# A nanobody against a winged helix-turn-helix regulator

The target, a winged helix-turn-helix transcriptional regulator from Eubacteriales (possibly one domain of it): MVIIYHLSESHVLRFSELKRKMPQITEANLTKELRTLEAYGLIHWEVYREVPPRVEYSLTSIGTKFIPVLEAFETWALEYEAAQIESQS

The starting nanobody: QVQLVESGGGLVQAGGSLRLSCAASGIISSISRRAWYRQDPGKQRALVARIYLSGYAEYDDSVKGRFTISRDNAKNTVHLQMNSLKPEDTAVYYCNAADSETYEEYWGQGTQVTVSS

Predicted complex (target, then binder):
């Protein structure tokens, strides 16, 4: 969940800022992932009525609580990769 | 065009219960979040409860344990069950829907809830 990490670091990001931080993702896929995260209540968006309108994304309370879960998974993945390298040597 | 219509408001004594309902007409994205806000005279609307497609709900601290938001996606309705009502809960309650595909927000006209001591 790279989106969640970016929002945890920056607190609030616009779509274009997220796209810039994730240059390999397509706009269609970024939109799809944002909608999935919102559907589960992990992120929140606000629209600000200015010209042009501004949409900002942020983590919900439960989305913030998901960070330790992601960090645990990353630690496990790094250990798995290290074990694979050692088994080849 | 999406229209939201609230119902279920009224006058109730402290300690009582009310159930608010919000019907939506028109097409709105299924992933849209739904919410209830309330507004005291001269103040901005404040979030009471919000519910996401998954059924995950968030509540303002002042109503936790007393209010329950629910959604029926097949009927395109949202409810707010308000128990143990207090005079401080007196406000105009507004139904809200925020469409994730268009970033449009929709508001009902509001329903008055009055809690007498």

The site spanned a target helix bearing Arg35, Glu38, Ala39 and Tyr40, a turn at Gly41, and strands bearing His44, Trp45, Glu46, Val47, Val55 and Tyr57. Target Thr60, Ser61 and Ile62 lay along one edge. The binder's CDR2 faced the end of the helix, while CDR1 and CDR3 reached target Arg35 and Trp45. Residues are numbered sequentially along each chain, not by an antibody scheme.

All structures and outcomes here were computed, and none was measured in a laboratory. Each round was compared with the parent sequence, meaning the best design up to that point.

## The loops around target Glu38 and Trp45

Round 1 changed binder Tyr52 to Lys and Ser100 to Thr. The tyrosine had rested against target Glu38 and Gly41, and the serine had hydrogen-bonded to Glu38. Predicted affinity decreased sharply, and the variant had no reliable placement on the target. Losing the flat ring or crowding position 100 could have been responsible, but the edits could not be separated.

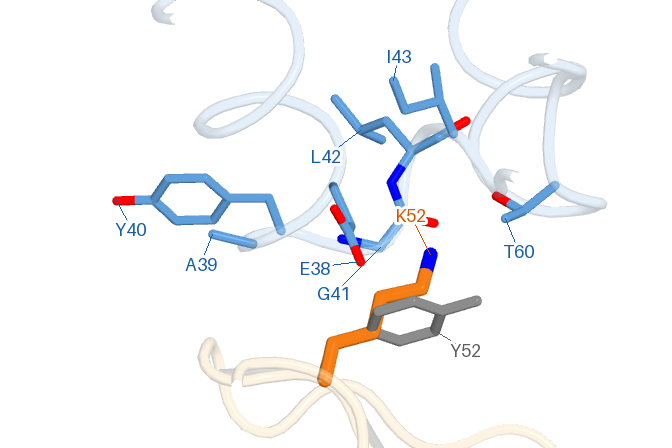
Tyr52 to Lys, overlaid on the parent's pose near target Glu38 and Gly41, with the old side chain gray, the new one orange and target residues blue. Here and below, any dashes link polar atoms that lie close in one sampled model; the text goes by what most predictions agree on, which may be fewer bonds.

Round 2 combined Arg33 to Met, Ser54 to Val and Glu58 to Lys. Binder Arg33 had lain against target Trp45 and hydrogen-bonded to its backbone. Ser54 had bonded to target Ala39 and touched Tyr40, while Glu58 had grazed target Thr60 and Ser61. The combination was predicted to be highly damaging. No dependable pose emerged, though one possible cause was that methionine and valine cannot make the side-chain hydrogen bonds of the residues they replaced.

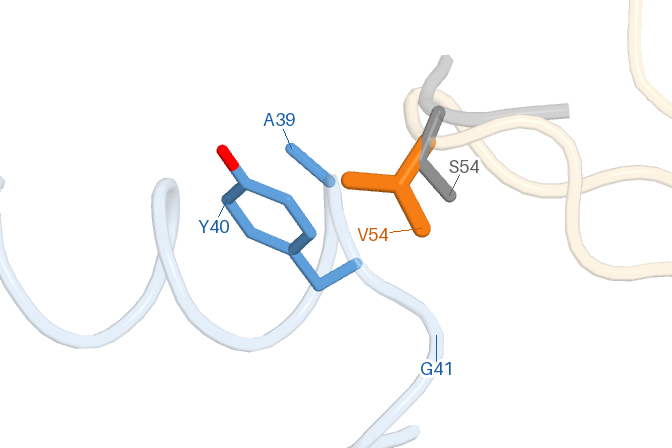
Ser54 to Val, overlaid on the parent's pose beside target Ala39, Tyr40 and Gly41.

In round 3, Arg33 went to Ile, Asp99 to Phe and Tyr103 to Ile. All had touched target Trp45, Asp99 only lightly, and binder Tyr103 had also met target Val55 and hydrogen-bonded to Tyr57. The variant underperformed badly in silico and could not be positioned with confidence. Remaking so much of the surface facing Trp45 may have removed an anchor.

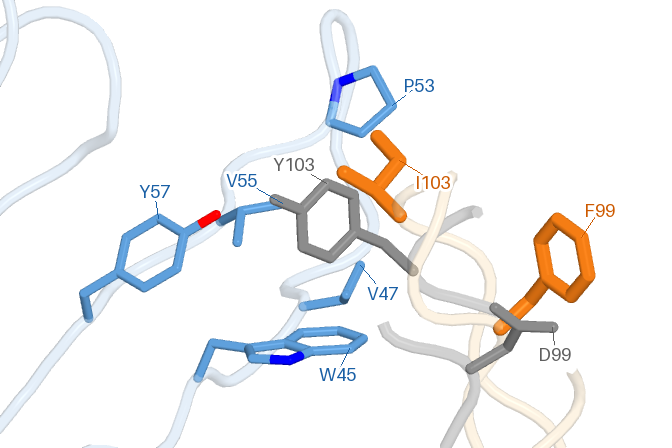
Tyr103 to Ile and Asp99 to Phe near target Trp45, Val55 and Tyr57.

## CDR2 and the neighbouring loops

Round 4 made one edit, Arg50 to Gly, at a binder residue that only brushed target His44. It was predicted to impair binding. Glycine made no lasting contact, binder Arg33 lost its bond to the target Trp45 backbone, and binder Tyr52 left target Glu38. Arg50 therefore seemed to support its neighbours more than to grip the target itself.

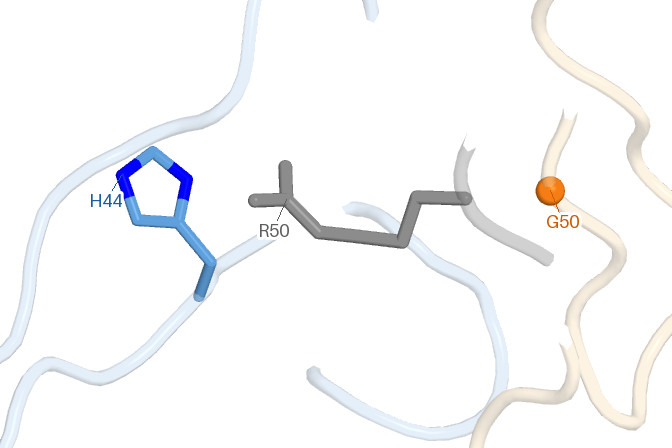
Arg50 to Gly beside target His44.

Round 5 joined Arg50 to Gly with Leu53 to Val and Tyr56 to Trp. In the parent sequence, these binder residues had touched target His44, Ala39 and Ile62, respectively. Predicted affinity decreased. Trp56 still reached Ile62, but the shorter Val53 scarcely met Ala39, and binder Arg33 again lost its bond to the target backbone. The glycine alone might have explained the decline.

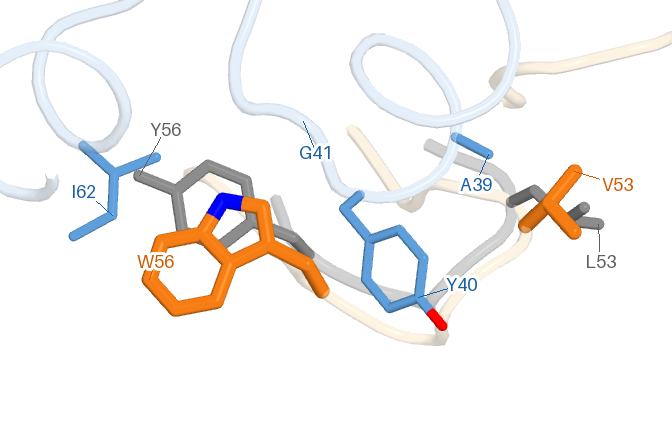
Tyr56 to Trp and Leu53 to Val near target Ala39 and Ile62.

Round 6 paired Ser54 to Ile with Tyr103 to Trp. The serine had engaged target Ala39 and Tyr40, and the tyrosine target Trp45, Val55 and Tyr57. The pair was predicted to be tolerated, with no clear gain, so the parent sequence stayed. Binder Ile54 kept the backbone bond to Ala39 and leaned on Ala39 and Tyr40. Binder Trp103 retained Trp45, Val55 and the hydrogen bond to Tyr57, adding a bond from its backbone to target Arg49. Both positions apparently had room for larger side chains.

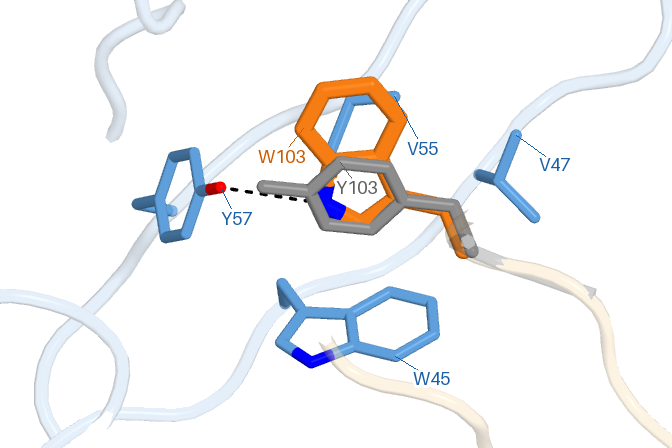
Tyr103 to Trp among target Trp45, Val47, Val55 and Tyr57.

## The target helix from Arg35 to Tyr40

Round 7 introduced Leu53 to Arg, Ala98 to Gly and Ser100 to Lys. The old binder residues had contacted target Ala39, Trp45 and Glu38, respectively. These edits were predicted to impair binding severely, and no trustworthy pose was found. Lysine may have been repelled by target Arg35, although the other edits also changed nonpolar contacts.

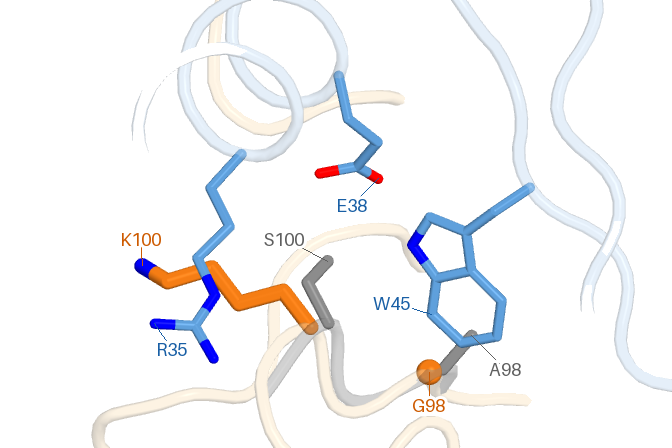
Ser100 to Lys and Ala98 to Gly near target Arg35, Glu38 and Trp45.

Round 8 changed only Ser100 to Asp, replacing the binder hydroxyl that had bonded to target Glu38. The variant outperformed the parent sequence in silico and took its place. Asp100 settled against target Arg35 and hydrogen-bonded to it through its own backbone, while binder Tyr103 lost its packing against target Tyr57. Closer engagement of the positive Arg35 probably outweighed the new negative charge near Glu38, although no salt bridge formed at position 100.

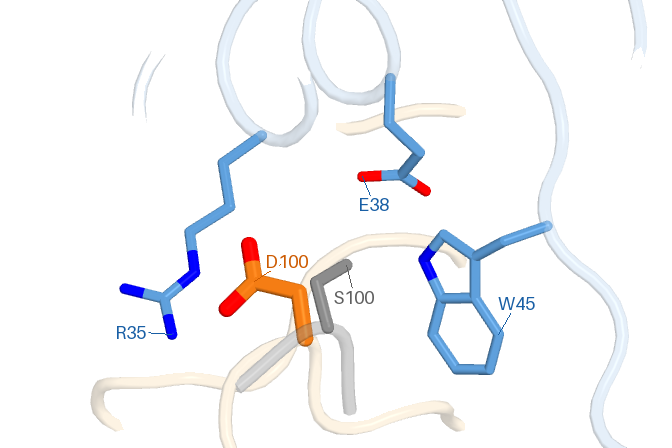
Ser100 to Asp near target Arg35, Glu38 and Trp45.

Round 9 tested Leu53 to Gly and Asp99 to Glu. Binder Leu53 had covered target Ala39 and shared a backbone hydrogen bond with it, while Asp99 had skimmed target Trp45. Predicted affinity fell steeply. Gly53 kept the bond but lost the packing, and Glu99 remained marginal. Binder Ser32, Arg33 and Asp100 also lost interactions with target Glu38, Trp45 and Arg35, respectively. A more flexible CDR2 may have unsettled the interface, though the longer Glu99 could have contributed.

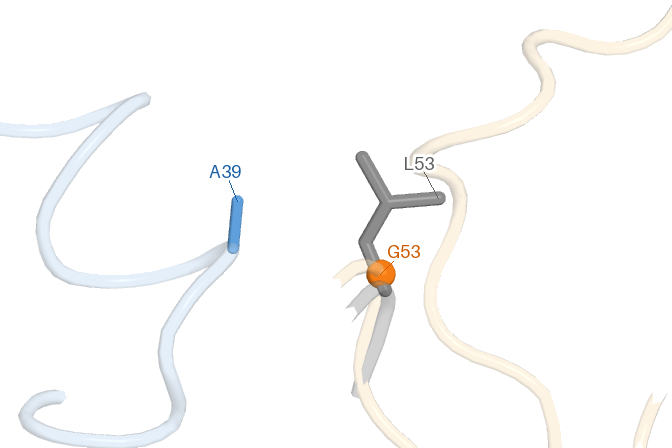
Leu53 to Gly beside target Ala39.

Round 10 brought Ser54 to Met and Tyr56 to Ile. The serine had bonded to target Ala39 and touched Tyr40, and the tyrosine had spanned target Gly41 and Ile62. Together the edits were predicted to be advantageous, and both were carried forward. Binder Met54 preserved the backbone bond and lay across Ala39 and Tyr40, while Ile56 touched only Gly41. Better nonpolar coverage of the helix end was a plausible reason, though Ile54 had made similar contacts in round 6 without a net gain. Binder Asp100 lost its backbone bond to target Arg35, which was apparently dispensable.

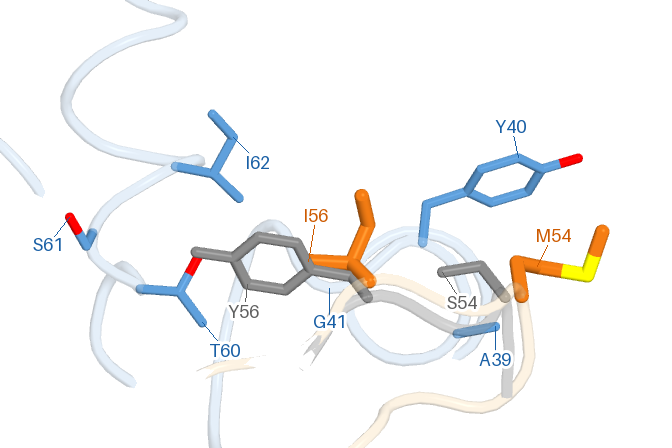
Ser54 to Met and Tyr56 to Ile near target Ala39, Tyr40, Gly41 and Ile62.

Round 11 turned to Glu101 to Ile. This binder glutamate had lain alongside target Arg35 and formed a salt bridge with it. The edit was predicted to be damaging. Isoleucine kept the contact but could not pair with the charge, suggesting that packing alone served Arg35 less well.

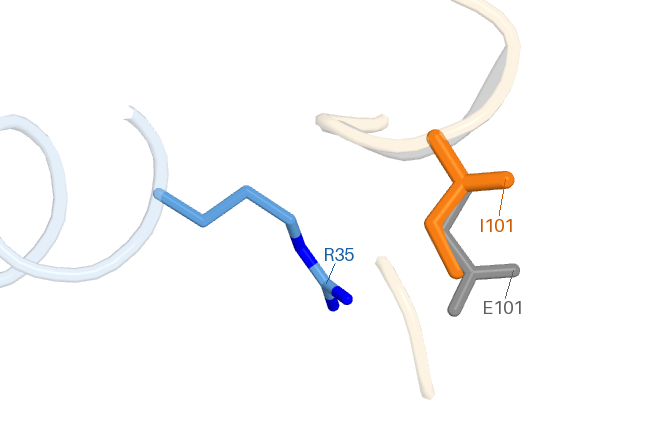
Glu101 to Ile beside target Arg35.

## The target strands and adjoining helix

Round 12 combined Arg34 to Met, Tyr103 to Phe and Glu105 to Leu. Binder Arg34 had made no persistent contact, and Glu105 had sat near the like-charged target Glu46. Tyr103 had touched target Trp45 and Val55 and bonded to Arg49 and Tyr57. Predicted affinity increased, and this variant became the parent sequence. Binder Phe103 gave up the hydrogen bonds but covered target Trp45, Val47 and Val55, with Leu105 joining it on Trp45 and Val47. Met34 stayed out of contact, while binder Arg33 gained a salt bridge to target Glu38. Fuller hydrophobic coverage and less repulsion probably helped, though no edit was isolated.

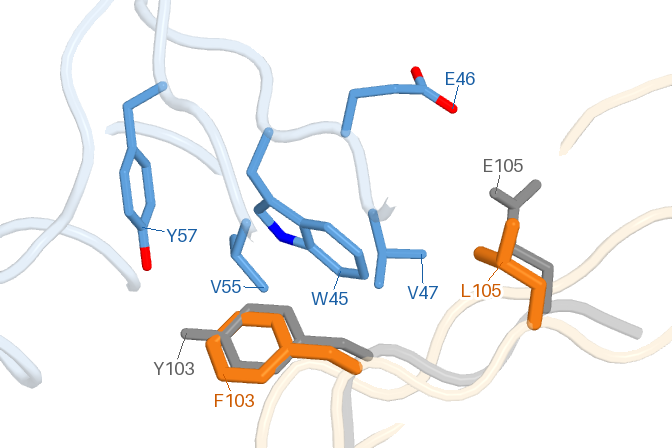
Tyr103 to Phe and Glu105 to Leu near target Trp45, Glu46, Val47 and Val55.

Round 13 changed Ser32 to Arg, Asp100 to Glu and Leu105 to Arg. The serine had bonded to target Glu38, the aspartate had adjoined target Arg35, and the leucine had covered target Trp45 and Val47. This design underperformed in silico. Binder Arg32 hardly reached Glu38, Glu100 behaved much like aspartate, and Arg105 traded its packing for a salt bridge to target Glu46. An exposed charge pair may have been poor compensation for the lost contacts.

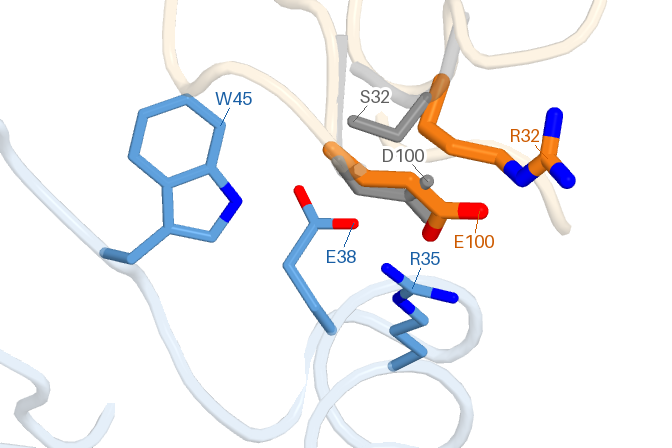
Asp100 to Glu and Ser32 to Arg near target Arg35, Glu38 and Trp45.

In round 14, Arg33 to His accompanied the reversions Met54 to Ser and Ile56 to Tyr. Binder Arg33 had linked target Glu38, His44 and Trp45, while the CDR2 pair had covered target Ala39, Tyr40 and Gly41. The set was predicted to impair binding. His33 touched Trp45 and hydrogen-bonded to Glu38, but lacked the salt bridge and the bond to the target backbone. Ser54 and Tyr56 resumed their starting contacts. Undoing round 10 could itself have explained the loss, leaving histidine's share uncertain.

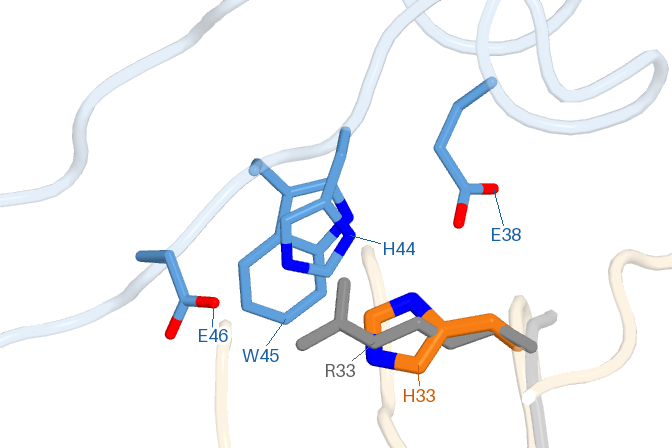
Arg33 to His among target Glu38, His44, Trp45 and Glu46.

## Around target His44

Round 15 changed Arg50 to Asp, at a binder position that by then rested against target His44. The variant underperformed by a wide margin in silico. Aspartate made no stable contact, and binder Arg33 lost its links to target Glu38, His44 and the Trp45 backbone. As with glycine, removing Arg50 seemed to dislodge Arg33, and the reversed charge may have worsened the disturbance.

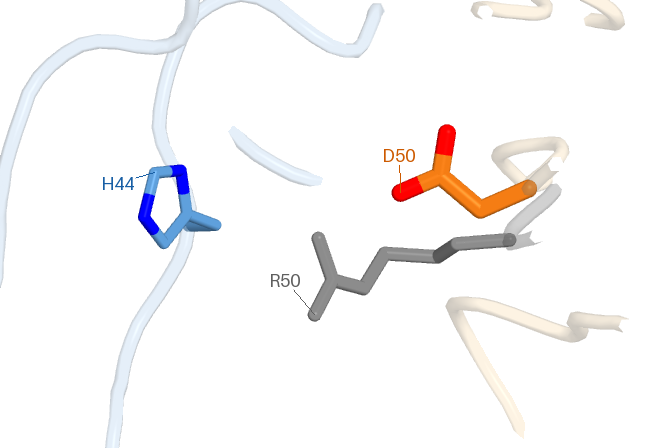
Arg50 to Asp beside target His44.

Round 16 changed Tyr52 to Asn. This binder tyrosine had lain over target Glu38, Gly41 and Thr60 and hydrogen-bonded to His44. The edit was predicted to be severely damaging. Asparagine bonded to the target backbone at Glu38 and Ala39, but binder Ser32 and Arg33 lost their bonds to Glu38, and Leu53 lost its bond to Ala39. Arg33 paired with target Glu46 instead. The ring had probably filled a space that kept both loops in position.

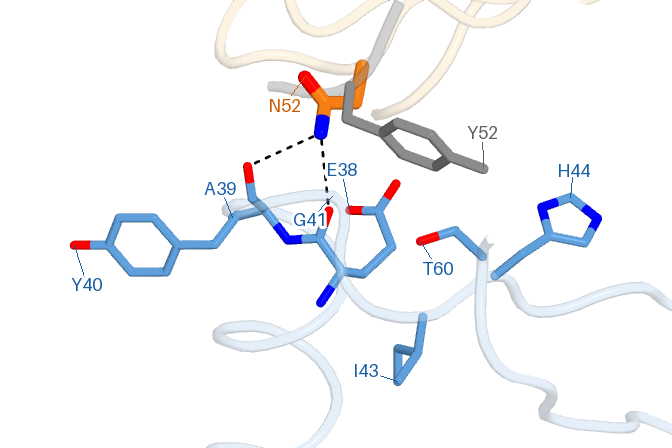
Tyr52 to Asn near target Glu38, Ala39, Gly41, His44 and Thr60.

## What the target asks of a binder

The best design came from round 12 and carried Arg34 to Met, Ser54 to Met, Tyr56 to Ile, Ser100 to Asp, Tyr103 to Phe and Glu105 to Leu. It far outperformed the start in silico, with a confidently modelled interface.

Its sequence: QVQLVESGGGLVQAGGSLRLSCAASGIISSISRMAWYRQDPGKQRALVARIYLMGIAEYDDSVKGRFTISRDNAKNTVHLQMNSLKPEDTAVYYCNAADDETFELYWGQGTQVTVSS

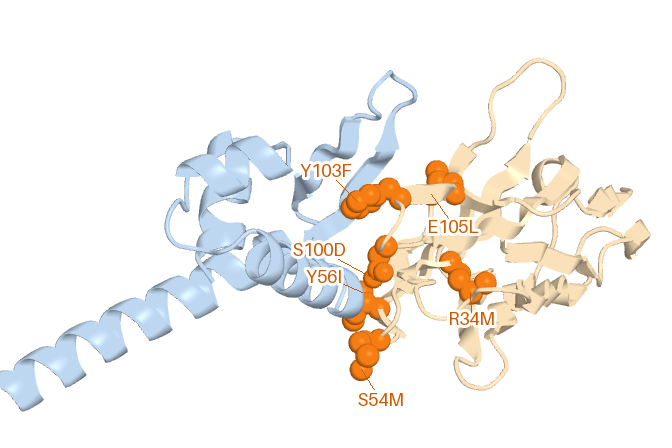
The whole complex, with the target pale blue, the binder pale orange and side chains that differ from the start as orange spheres.

The predictions favored a core of binder Arg33, Arg50 and Tyr52 against target Glu38, His44 and Trp45, with Ser32 bonding to Glu38. The evidence was most direct for the long, basic Arg50 and the aromatic Tyr52, since Arg33 was never edited alone. Near target Arg35, acidic residues were preferred at binder positions 100 and 101, although the Glu101 salt bridge was absent from the best design's model.

Nonpolar side chains were favored on either side, on evidence from combined edits. Binder Leu53, Met54 and Ile56 covered target Ala39 to Gly41, reinforced by backbone bonds to Ala39. Binder Ala98, Phe103 and Leu105 covered target Trp45, with the latter pair extending over the neighbouring valines.

The predictions argued against shrinking binder positions 50 and 52, removing the charge at 101 and, less certainly, truncating Leu53 or placing a charge at 105. New hydrogen bonds or salt bridges did not rescue designs that gave up this packing.